# A nanobody and the helices and strands of an ABM domain

The starting design is a nanobody that rests its CDR2 loop between the helices and strands of its target, a eukaryotic ABM domain-containing protein.

Target: MVYTLTVHLYANEDPESIPRIKAKLIEASRVYKQDKETVDWIVMQDVHDPRAFTIVERFEQESSQKYHLENPYWKTFDPYVVPLLGKPMDLRRHEELDISKEVKVPA

Starting nanobody: DVQLVESGGGLVQPGGSLRLSCAYSGSISNIWSMDWYRQAPGKERELVAGIARSFLVGADSTNYADSVKGRFTISRDSAKNTVYLQMNSLKPEDTAVYYCNAVRLSFGGGEDYWGQGTQVTVSS

Numbering runs sequentially along each chain, with no antibody scheme. All structures and binding effects here are computed, not measured, and may be mistaken.

In CDR2, Phe55, Leu56 and Val57 lie against a largely hydrophobic surface, while the loop's backbone hydrogen-bonds to the target's Asp78 and Arg93. The nanobody's Trp32, in CDR1, covers the helical stretch around target Trp74 and Pro79, and Leu105 and Phe107, in CDR3, meet target Val82. Each new design changes the working design, the best so far.

## The CDR2 loop

Should I expect L56I/G58N to leave binding intact, or change it? The prediction is a change for the worse, and the starting design stays. Leu56 sits among the target's Tyr32, Trp41, His68 and Phe77, and Gly58 bonds through its backbone to target Arg93. Isoleucine branches closer to the backbone and asparagine adds polar bulk, so either might disturb the fit, but the variant has no reliable pose to inspect.

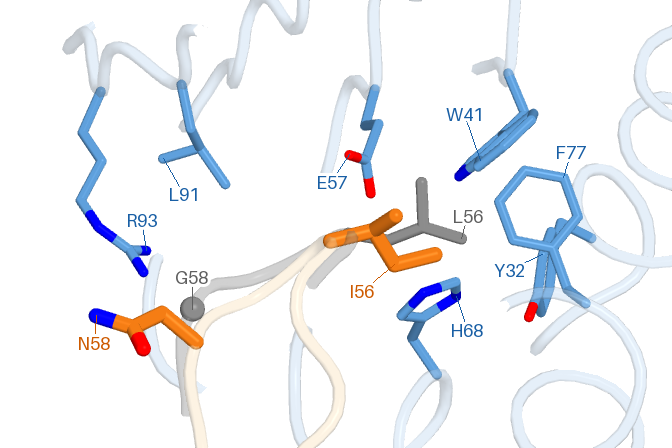
L56I/G58N near target Trp41, Phe77 and Arg93, with old side chains in gray, new ones in orange and target residues in blue. Each close-up shows one of several predicted models, with close polar atoms joined by dashes; the text goes by what most predictions agree on, which may be fewer bonds.

Should S54R/G58A/S106T go into the affinity-maturation round? No, it is predicted to undermine binding. Ser54 lies against target Trp74, where a long, charged arginine may be hard to accommodate. Gly58 is the link to target Arg93, and Ser106 in CDR3 only grazes the target. With three changes and an uncertain placement, the cause remains open.

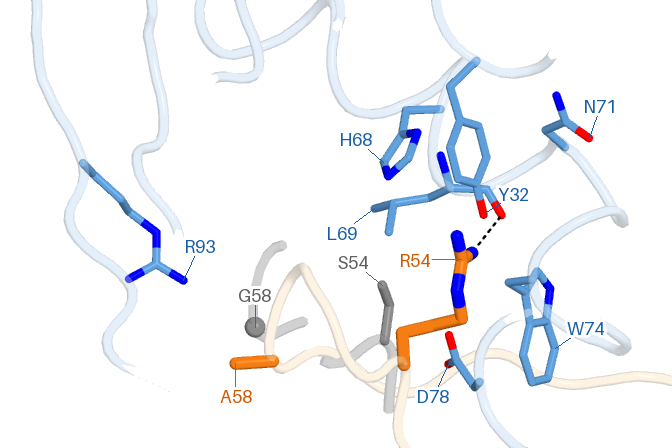
S54R/G58A with target Leu69, Trp74 and Arg93.

Is S54V/V57I likely to make the binder stickier? Yes, it is predicted to be far stickier, and it becomes the working design. Val54 keeps serine's contact with target Trp74 and adds Leu69. Ile57 still meets target His68, Leu69 and Arg93, trading Leu5 for Phe59 and Gln65. Next door, Phe55 gains target Leu9 and Leu85, while Leu56 shifts from target Tyr32 and His68 toward Ile55. A little extra hydrocarbon probably fills this oily surface better, though the two changes share the credit.

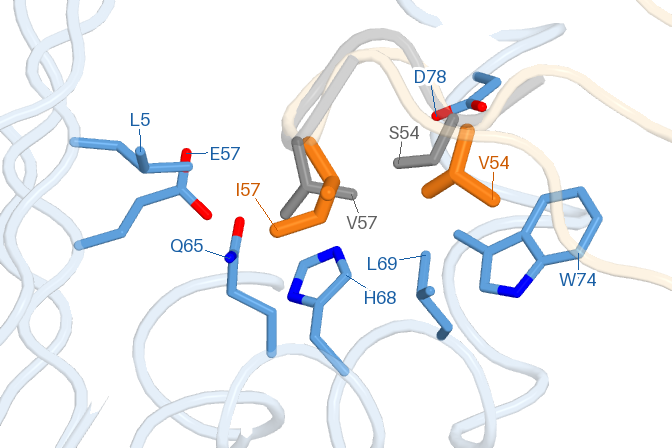
S54V/V57I beside target Gln65, His68, Leu69 and Trp74.

How would V54S/F107Y change the interaction? It is expected to weaken it greatly, so both changes are dropped. Restoring serine removes the branched side chain that touches target Leu69 and Trp74. Meanwhile Phe107, which lies along target Leu85, Gly86 and Lys87, acquires a hydroxyl. Both sites become more polar, a plausible cost, although no dependable pose emerges to show it.

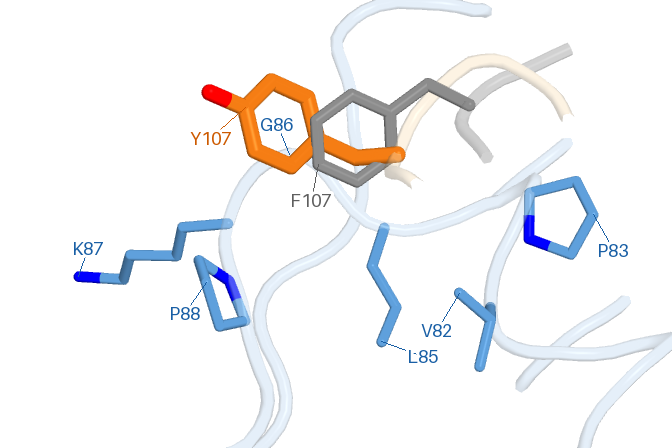
F107Y near target Leu85, Gly86 and Lys87.

Should I expect V54F/L56A to preserve binding? No, the modelled result is far worse, and the binder cannot be placed with confidence. Alanine is probably too short to replace Leu56 against target Trp41, Ile55 and Phe77. Phenylalanine may also crowd the spot that valine occupies beside target Leu69 and Trp74.

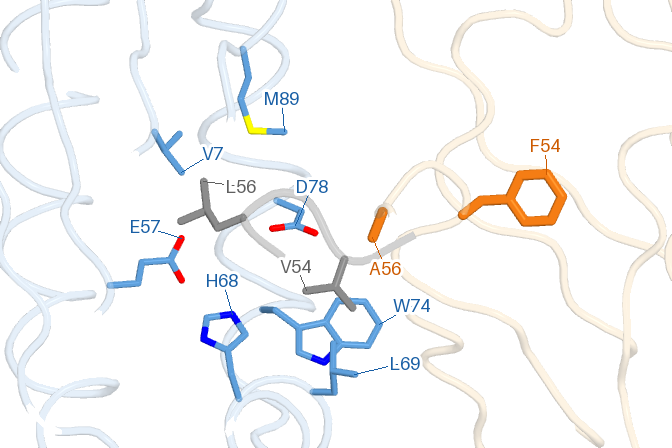
V54F/L56A laid onto the earlier design's pose, near target Leu69, Trp74 and Met89.

## CDR3 and the edge of the site

Does L105V/F107Y belong in the maturation round? No, computed binding falls. Leu105 spans target Asp78, Pro79 and Val82, whereas the shorter valine meets only Pro79 and Pro83. Tyr107 leaves the target's Leu85 to Lys87 stretch for Pro83. Hydrogen bonds from Trp32 to target Asp78 and from the Gly108 backbone to target Pro83 also disappear, suggesting that the disturbance spreads beyond the changed residues.

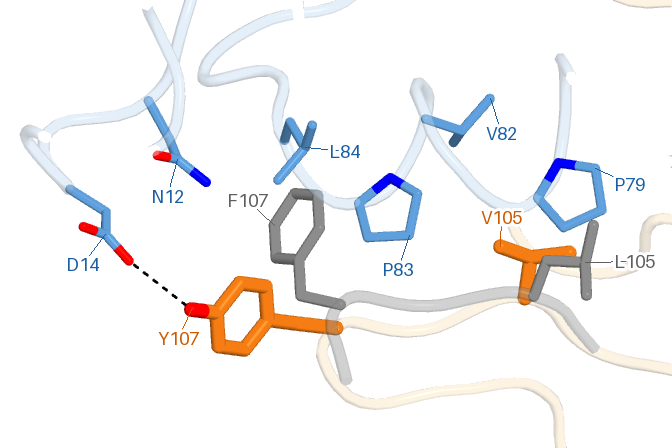
L105V/F107Y near target Pro79, Val82 and Pro83, with the old binder laid onto the new pose.

Is L105F/S106G/F107Y likely to be stickier? No, it is predicted to be less sticky and is set aside. Phe105 retains target Pro79 and Val82 but loses Asp78, as does the hydrogen bond from Trp32. Gly106 brushes target Pro83 just as serine does, and Tyr107 finds no lasting partner. Tyrosine at 107 has now appeared in three weaker designs, though never alone.

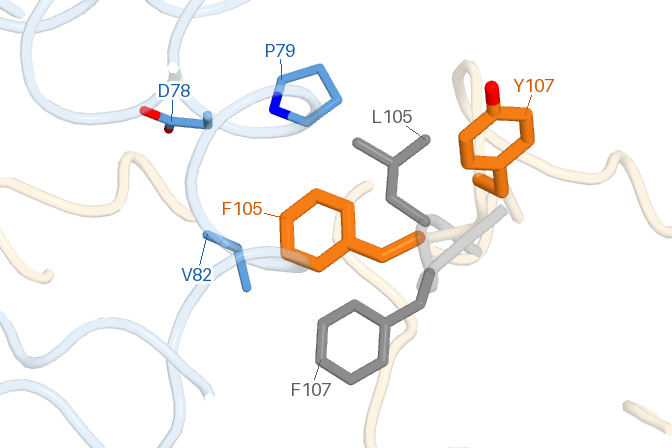
L105F/F107Y near target Asp78, Pro79 and Val82, with the old binder laid onto the new pose.

What would A52T/R53Y/F107R do to the interaction? It is predicted to strengthen it, and all three changes are carried forward. Arg107 gives up phenylalanine's packing for a salt bridge with target Glu13. In CDR2, Thr52 touches target Trp74 as alanine does, and Tyr53, like arginine, only skims Asp78. The binder's Asn30 gains target Val82, while Gly108 loses its bond to Pro83. Pairing opposite charges at the edge is an appealing explanation, but it is not isolated here.

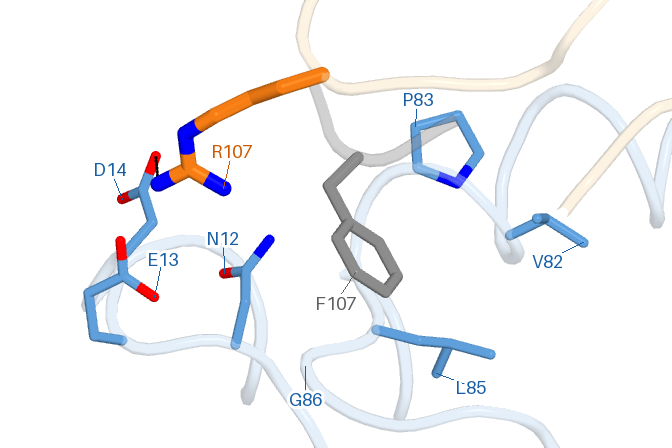
F107R near target Glu13, Asp14 and Pro83.

## CDR1 and the flanking contacts

Should I expect I28T/S29Y to leave binding intact, or change it? The prediction is a change for the better, and the pair joins the working design. Neither CDR1 position holds a steady contact with the target, before or after, so the contacts do not explain the gain.

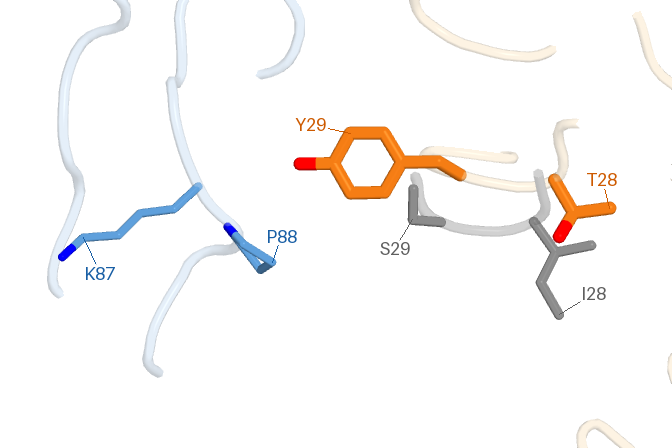
I28T/S29Y with target Lys87 and Pro88.

Should Y29T/L105S go forward for maturation? No, it is predicted to undermine binding badly, leaving no trustworthy pose. Leu105 covers target Asp78, Pro79, Val82 and Pro83, a mostly nonpolar patch that a small, polar serine would probably leave exposed. Tyr29 has no regular partner, but it arrived with the previous gain, so its loss may matter too.

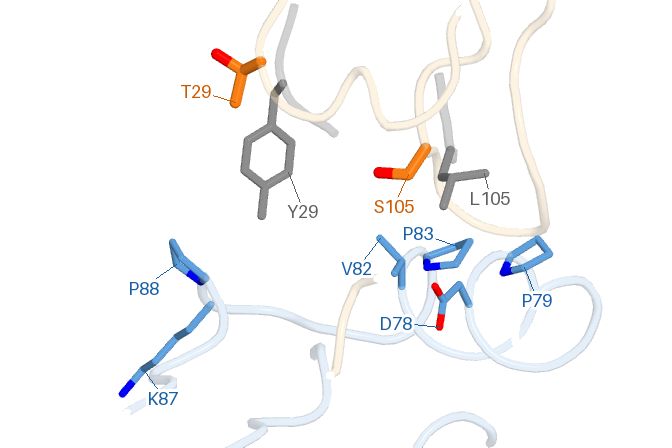
Y29T/L105S with target Pro79, Val82, Pro83 and Lys87.

Is T52L/R107E likely to make the binder stickier? No, it is expected to be much less sticky, and its placement is uncertain. Glutamate at 107 cannot keep the salt bridge with target Glu13 and could be repelled by it and by neighboring Asp14. Leucine also brings more bulk than Thr52 has against target Trp74.

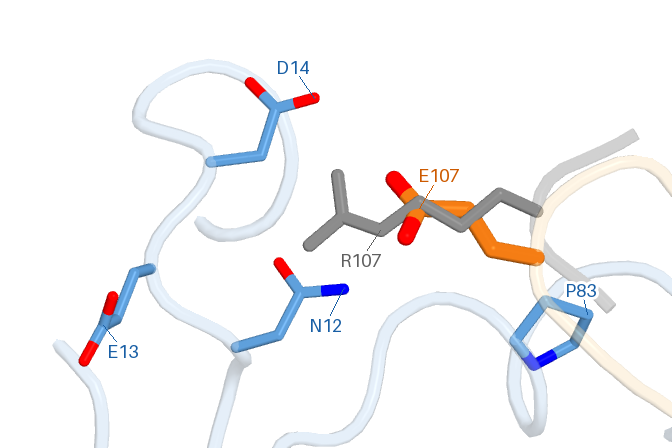
R107E near target Glu13 and Asp14.

How would W32V/R107Y affect the interaction? It would weaken it sharply in the prediction, with no convincing pose. Trp32 spreads over target Trp74, Lys75, Asp78 and Pro79 and hydrogen-bonds to Asp78. Valine has neither that breadth nor a side-chain donor. Tyrosine also removes the charge that pairs position 107 with target Glu13, so two separate holds are probably lost together.

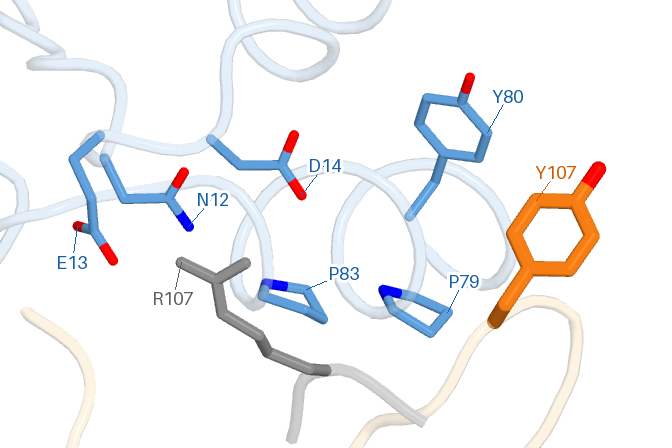
R107Y laid onto the earlier design's pose, near target Glu13, Asp14 and Pro83.

## The hydrophobic center and its surroundings

Should I expect F55M/L105F/S106R to alter binding? Yes, it is predicted to be far worse. Met55 keeps phenylalanine's target partners, Asp78, Val82 and Met89, and adds Phe77. Phe105, however, loses target Val82 and Pro83, and Trp32 slides toward Val82, abandoning Trp74, Lys75 and its hydrogen bond. Arg106 only grazes the target. Arg107 gains a salt bridge with target Glu16 but approaches the like-charged Arg20. The trouble may therefore lie outside position 55.

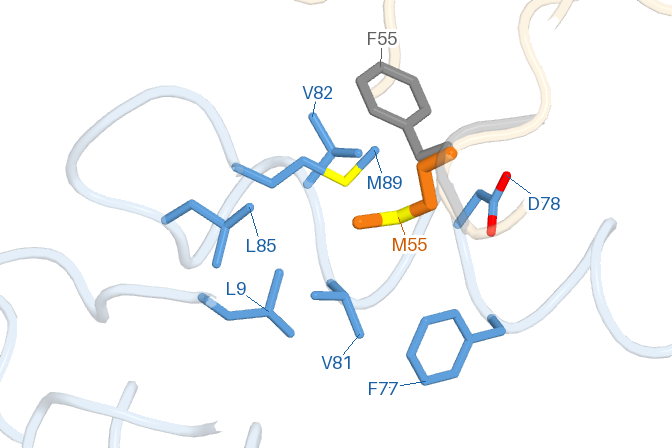
F55M among target Phe77, Asp78, Val82 and Met89.

Is W32K/I57H one for the maturation round? No, predicted binding drops steeply and the pose is unresolved. Ile57 nestles against target Phe59, Gln65, His68 and Leu69, where a polar histidine ring may fit poorly. Lysine at 32 could in principle pair with target Asp78, but it lacks tryptophan's broad face for covering the helix.

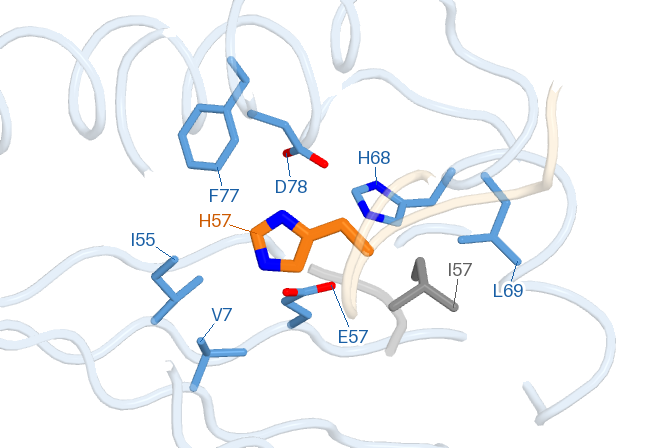
I57H near target His68, Leu69 and Phe77.

Would T52L/R107Y make the binder stickier? No, it is computed to be far less sticky, again without a reliable placement. Position 107 is neutral this time, so charge repulsion there cannot be the reason. Losing the salt bridge to target Glu13, crowding target Trp74 with Leu52, or both could account for it.

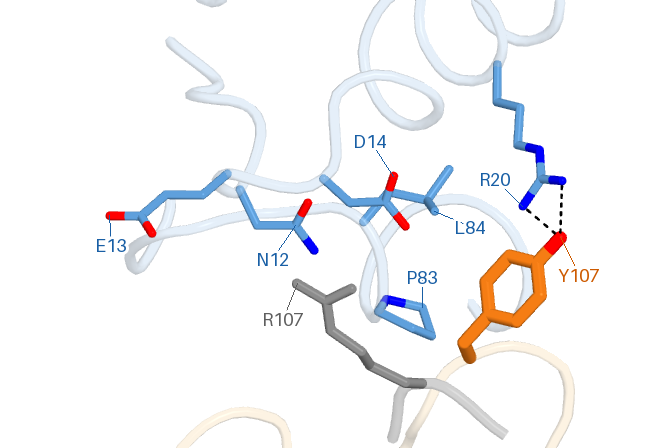
R107Y near target Glu13, Asp14 and Arg20.

How would L56F/G58A change the interaction? It is predicted to strengthen it, making this the working design. Phe56 keeps leucine's contacts with target Val7, Ile55, Phe77 and Met89, leaves Trp41, and adds Leu9, Asp78 and Val81. Ala58 retains the backbone bond to target Arg93 and also touches Leu91, while Ile57 picks up target Leu5. Better filling of the hydrophobic pocket seems to outweigh Trp32 losing target Trp74 and Asp78. G58A also appeared in a weaker design, so its effect probably depends on its company.

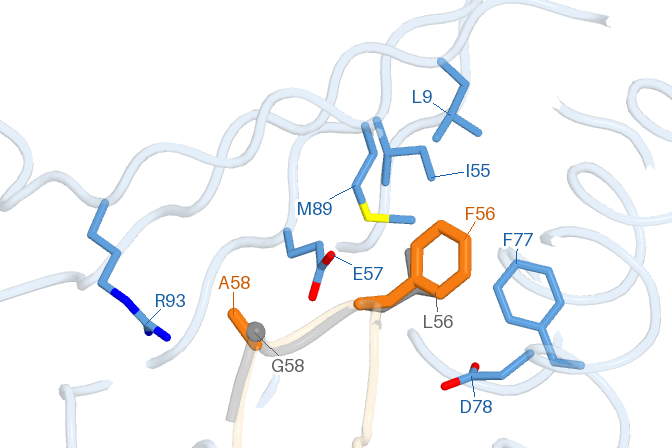
L56F/G58A among target Leu9, Ile55, Phe77, Met89 and Arg93.

Should I expect F56Y/S106M to leave binding intact? No, the prediction is much worse, with no settled pose. Ser106 hardly reaches target Pro83, so suspicion falls on position 56. Tyrosine adds just a hydroxyl, but burying it among target Val7, Leu9, Ile55 and Phe77 could be costly.

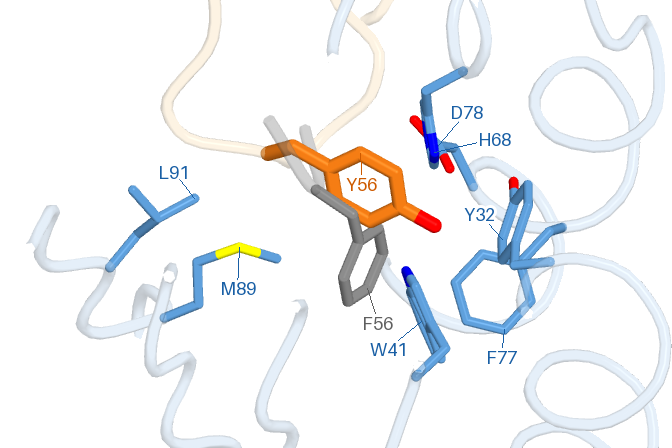
F56Y laid onto the earlier design's pose, near target Tyr32, His68, Phe77 and Met89.

Should F55I/F56Y/I57L enter the maturation round? No, it is predicted to undermine binding severely. Tyr56 does find hydrogen bonds, with target Tyr32 and His68, but leaves target Val7, Leu9, Ile55 and Val81. The binder's Ile55 keeps target Asp78 and loses Val82 and Met89. Leu57 gains target Phe59 but loses Leu5 and the backbone bond to Arg93. The new polar contacts apparently do not repay what the loop gives up.

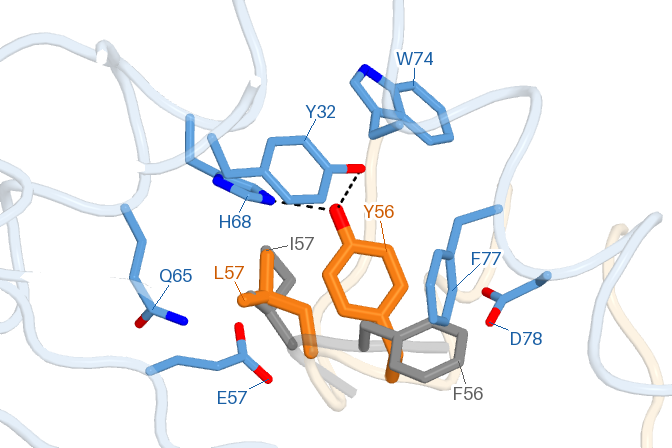
F56Y/I57L near target Tyr32, His68, Trp74 and Phe77.

Is W32D/V54L likely to make the binder stickier? No, it is expected to be far less sticky, and the working design stands. Trp32 still rests on target Pro79, whereas aspartate makes no lasting contact and may be repelled by target Asp78. Leu54 touches the same target residues as valine, Leu69 and Trp74, but Ser61 in the framework loses Trp74, perhaps nudged away by the larger side chain.

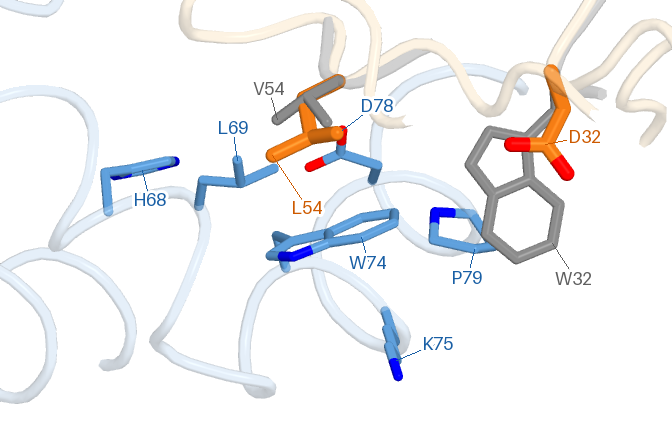
W32D/V54L near target Leu69, Trp74, Asp78 and Pro79.

## The whole interface

The best design carries I28T/S29Y/A52T/R53Y/S54V/L56F/V57I/G58A/F107R. It is predicted to bind far better than the start, with a confidently modelled interface in which Arg107 now pairs with target Asp14.

Its sequence: DVQLVESGGGLVQPGGSLRLSCAYSGSTYNIWSMDWYRQAPGKERELVAGITYVFFIAADSTNYADSVKGRFTISRDSAKNTVYLQMNSLKPEDTAVYYCNAVRLSRGGGEDYWGQGTQVTVSS

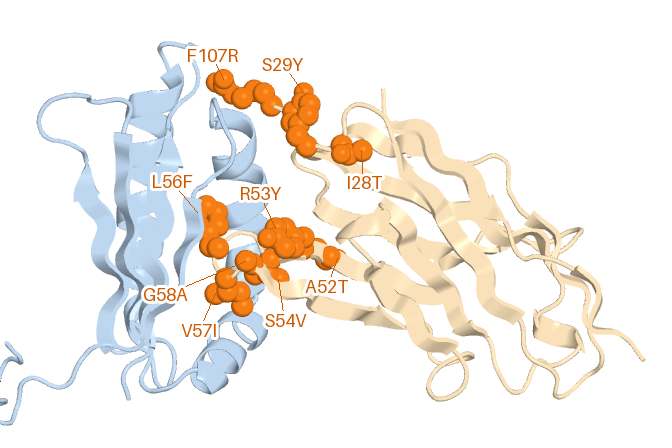
The final complex, with the target in pale blue, the binder in pale orange and side chains that differ from the start as orange spheres.

## What this target wants

The predictions favor a hydrophobic CDR2 closely fitted between the target's helices and strands, though every change was judged alongside others. That means valine at 54 against target Leu69 and Trp74, phenylalanine at 55 on Val82 and Met89, and phenylalanine at 56 in the pocket lined by Val7, Leu9, Ile55 and Phe77. Isoleucine at 57 and alanine at 58 complete the loop, whose backbone bonds to target Asp78 and Arg93.

Around this center, they favor a small residue at 52, tryptophan at 32 and leucine at 105 over target Pro79, and arginine at 107 facing the target's acidic Glu13 and Asp14. Thr28 and Tyr29 accompany a predicted gain that contacts leave unexplained.

The designs with weaker predicted binding suggest what to avoid: bulk at 52 or 54, a shortened side chain or added hydroxyl at 56, histidine at 57, replacing Trp32 or Leu105, and tyrosine or a negative charge at 107.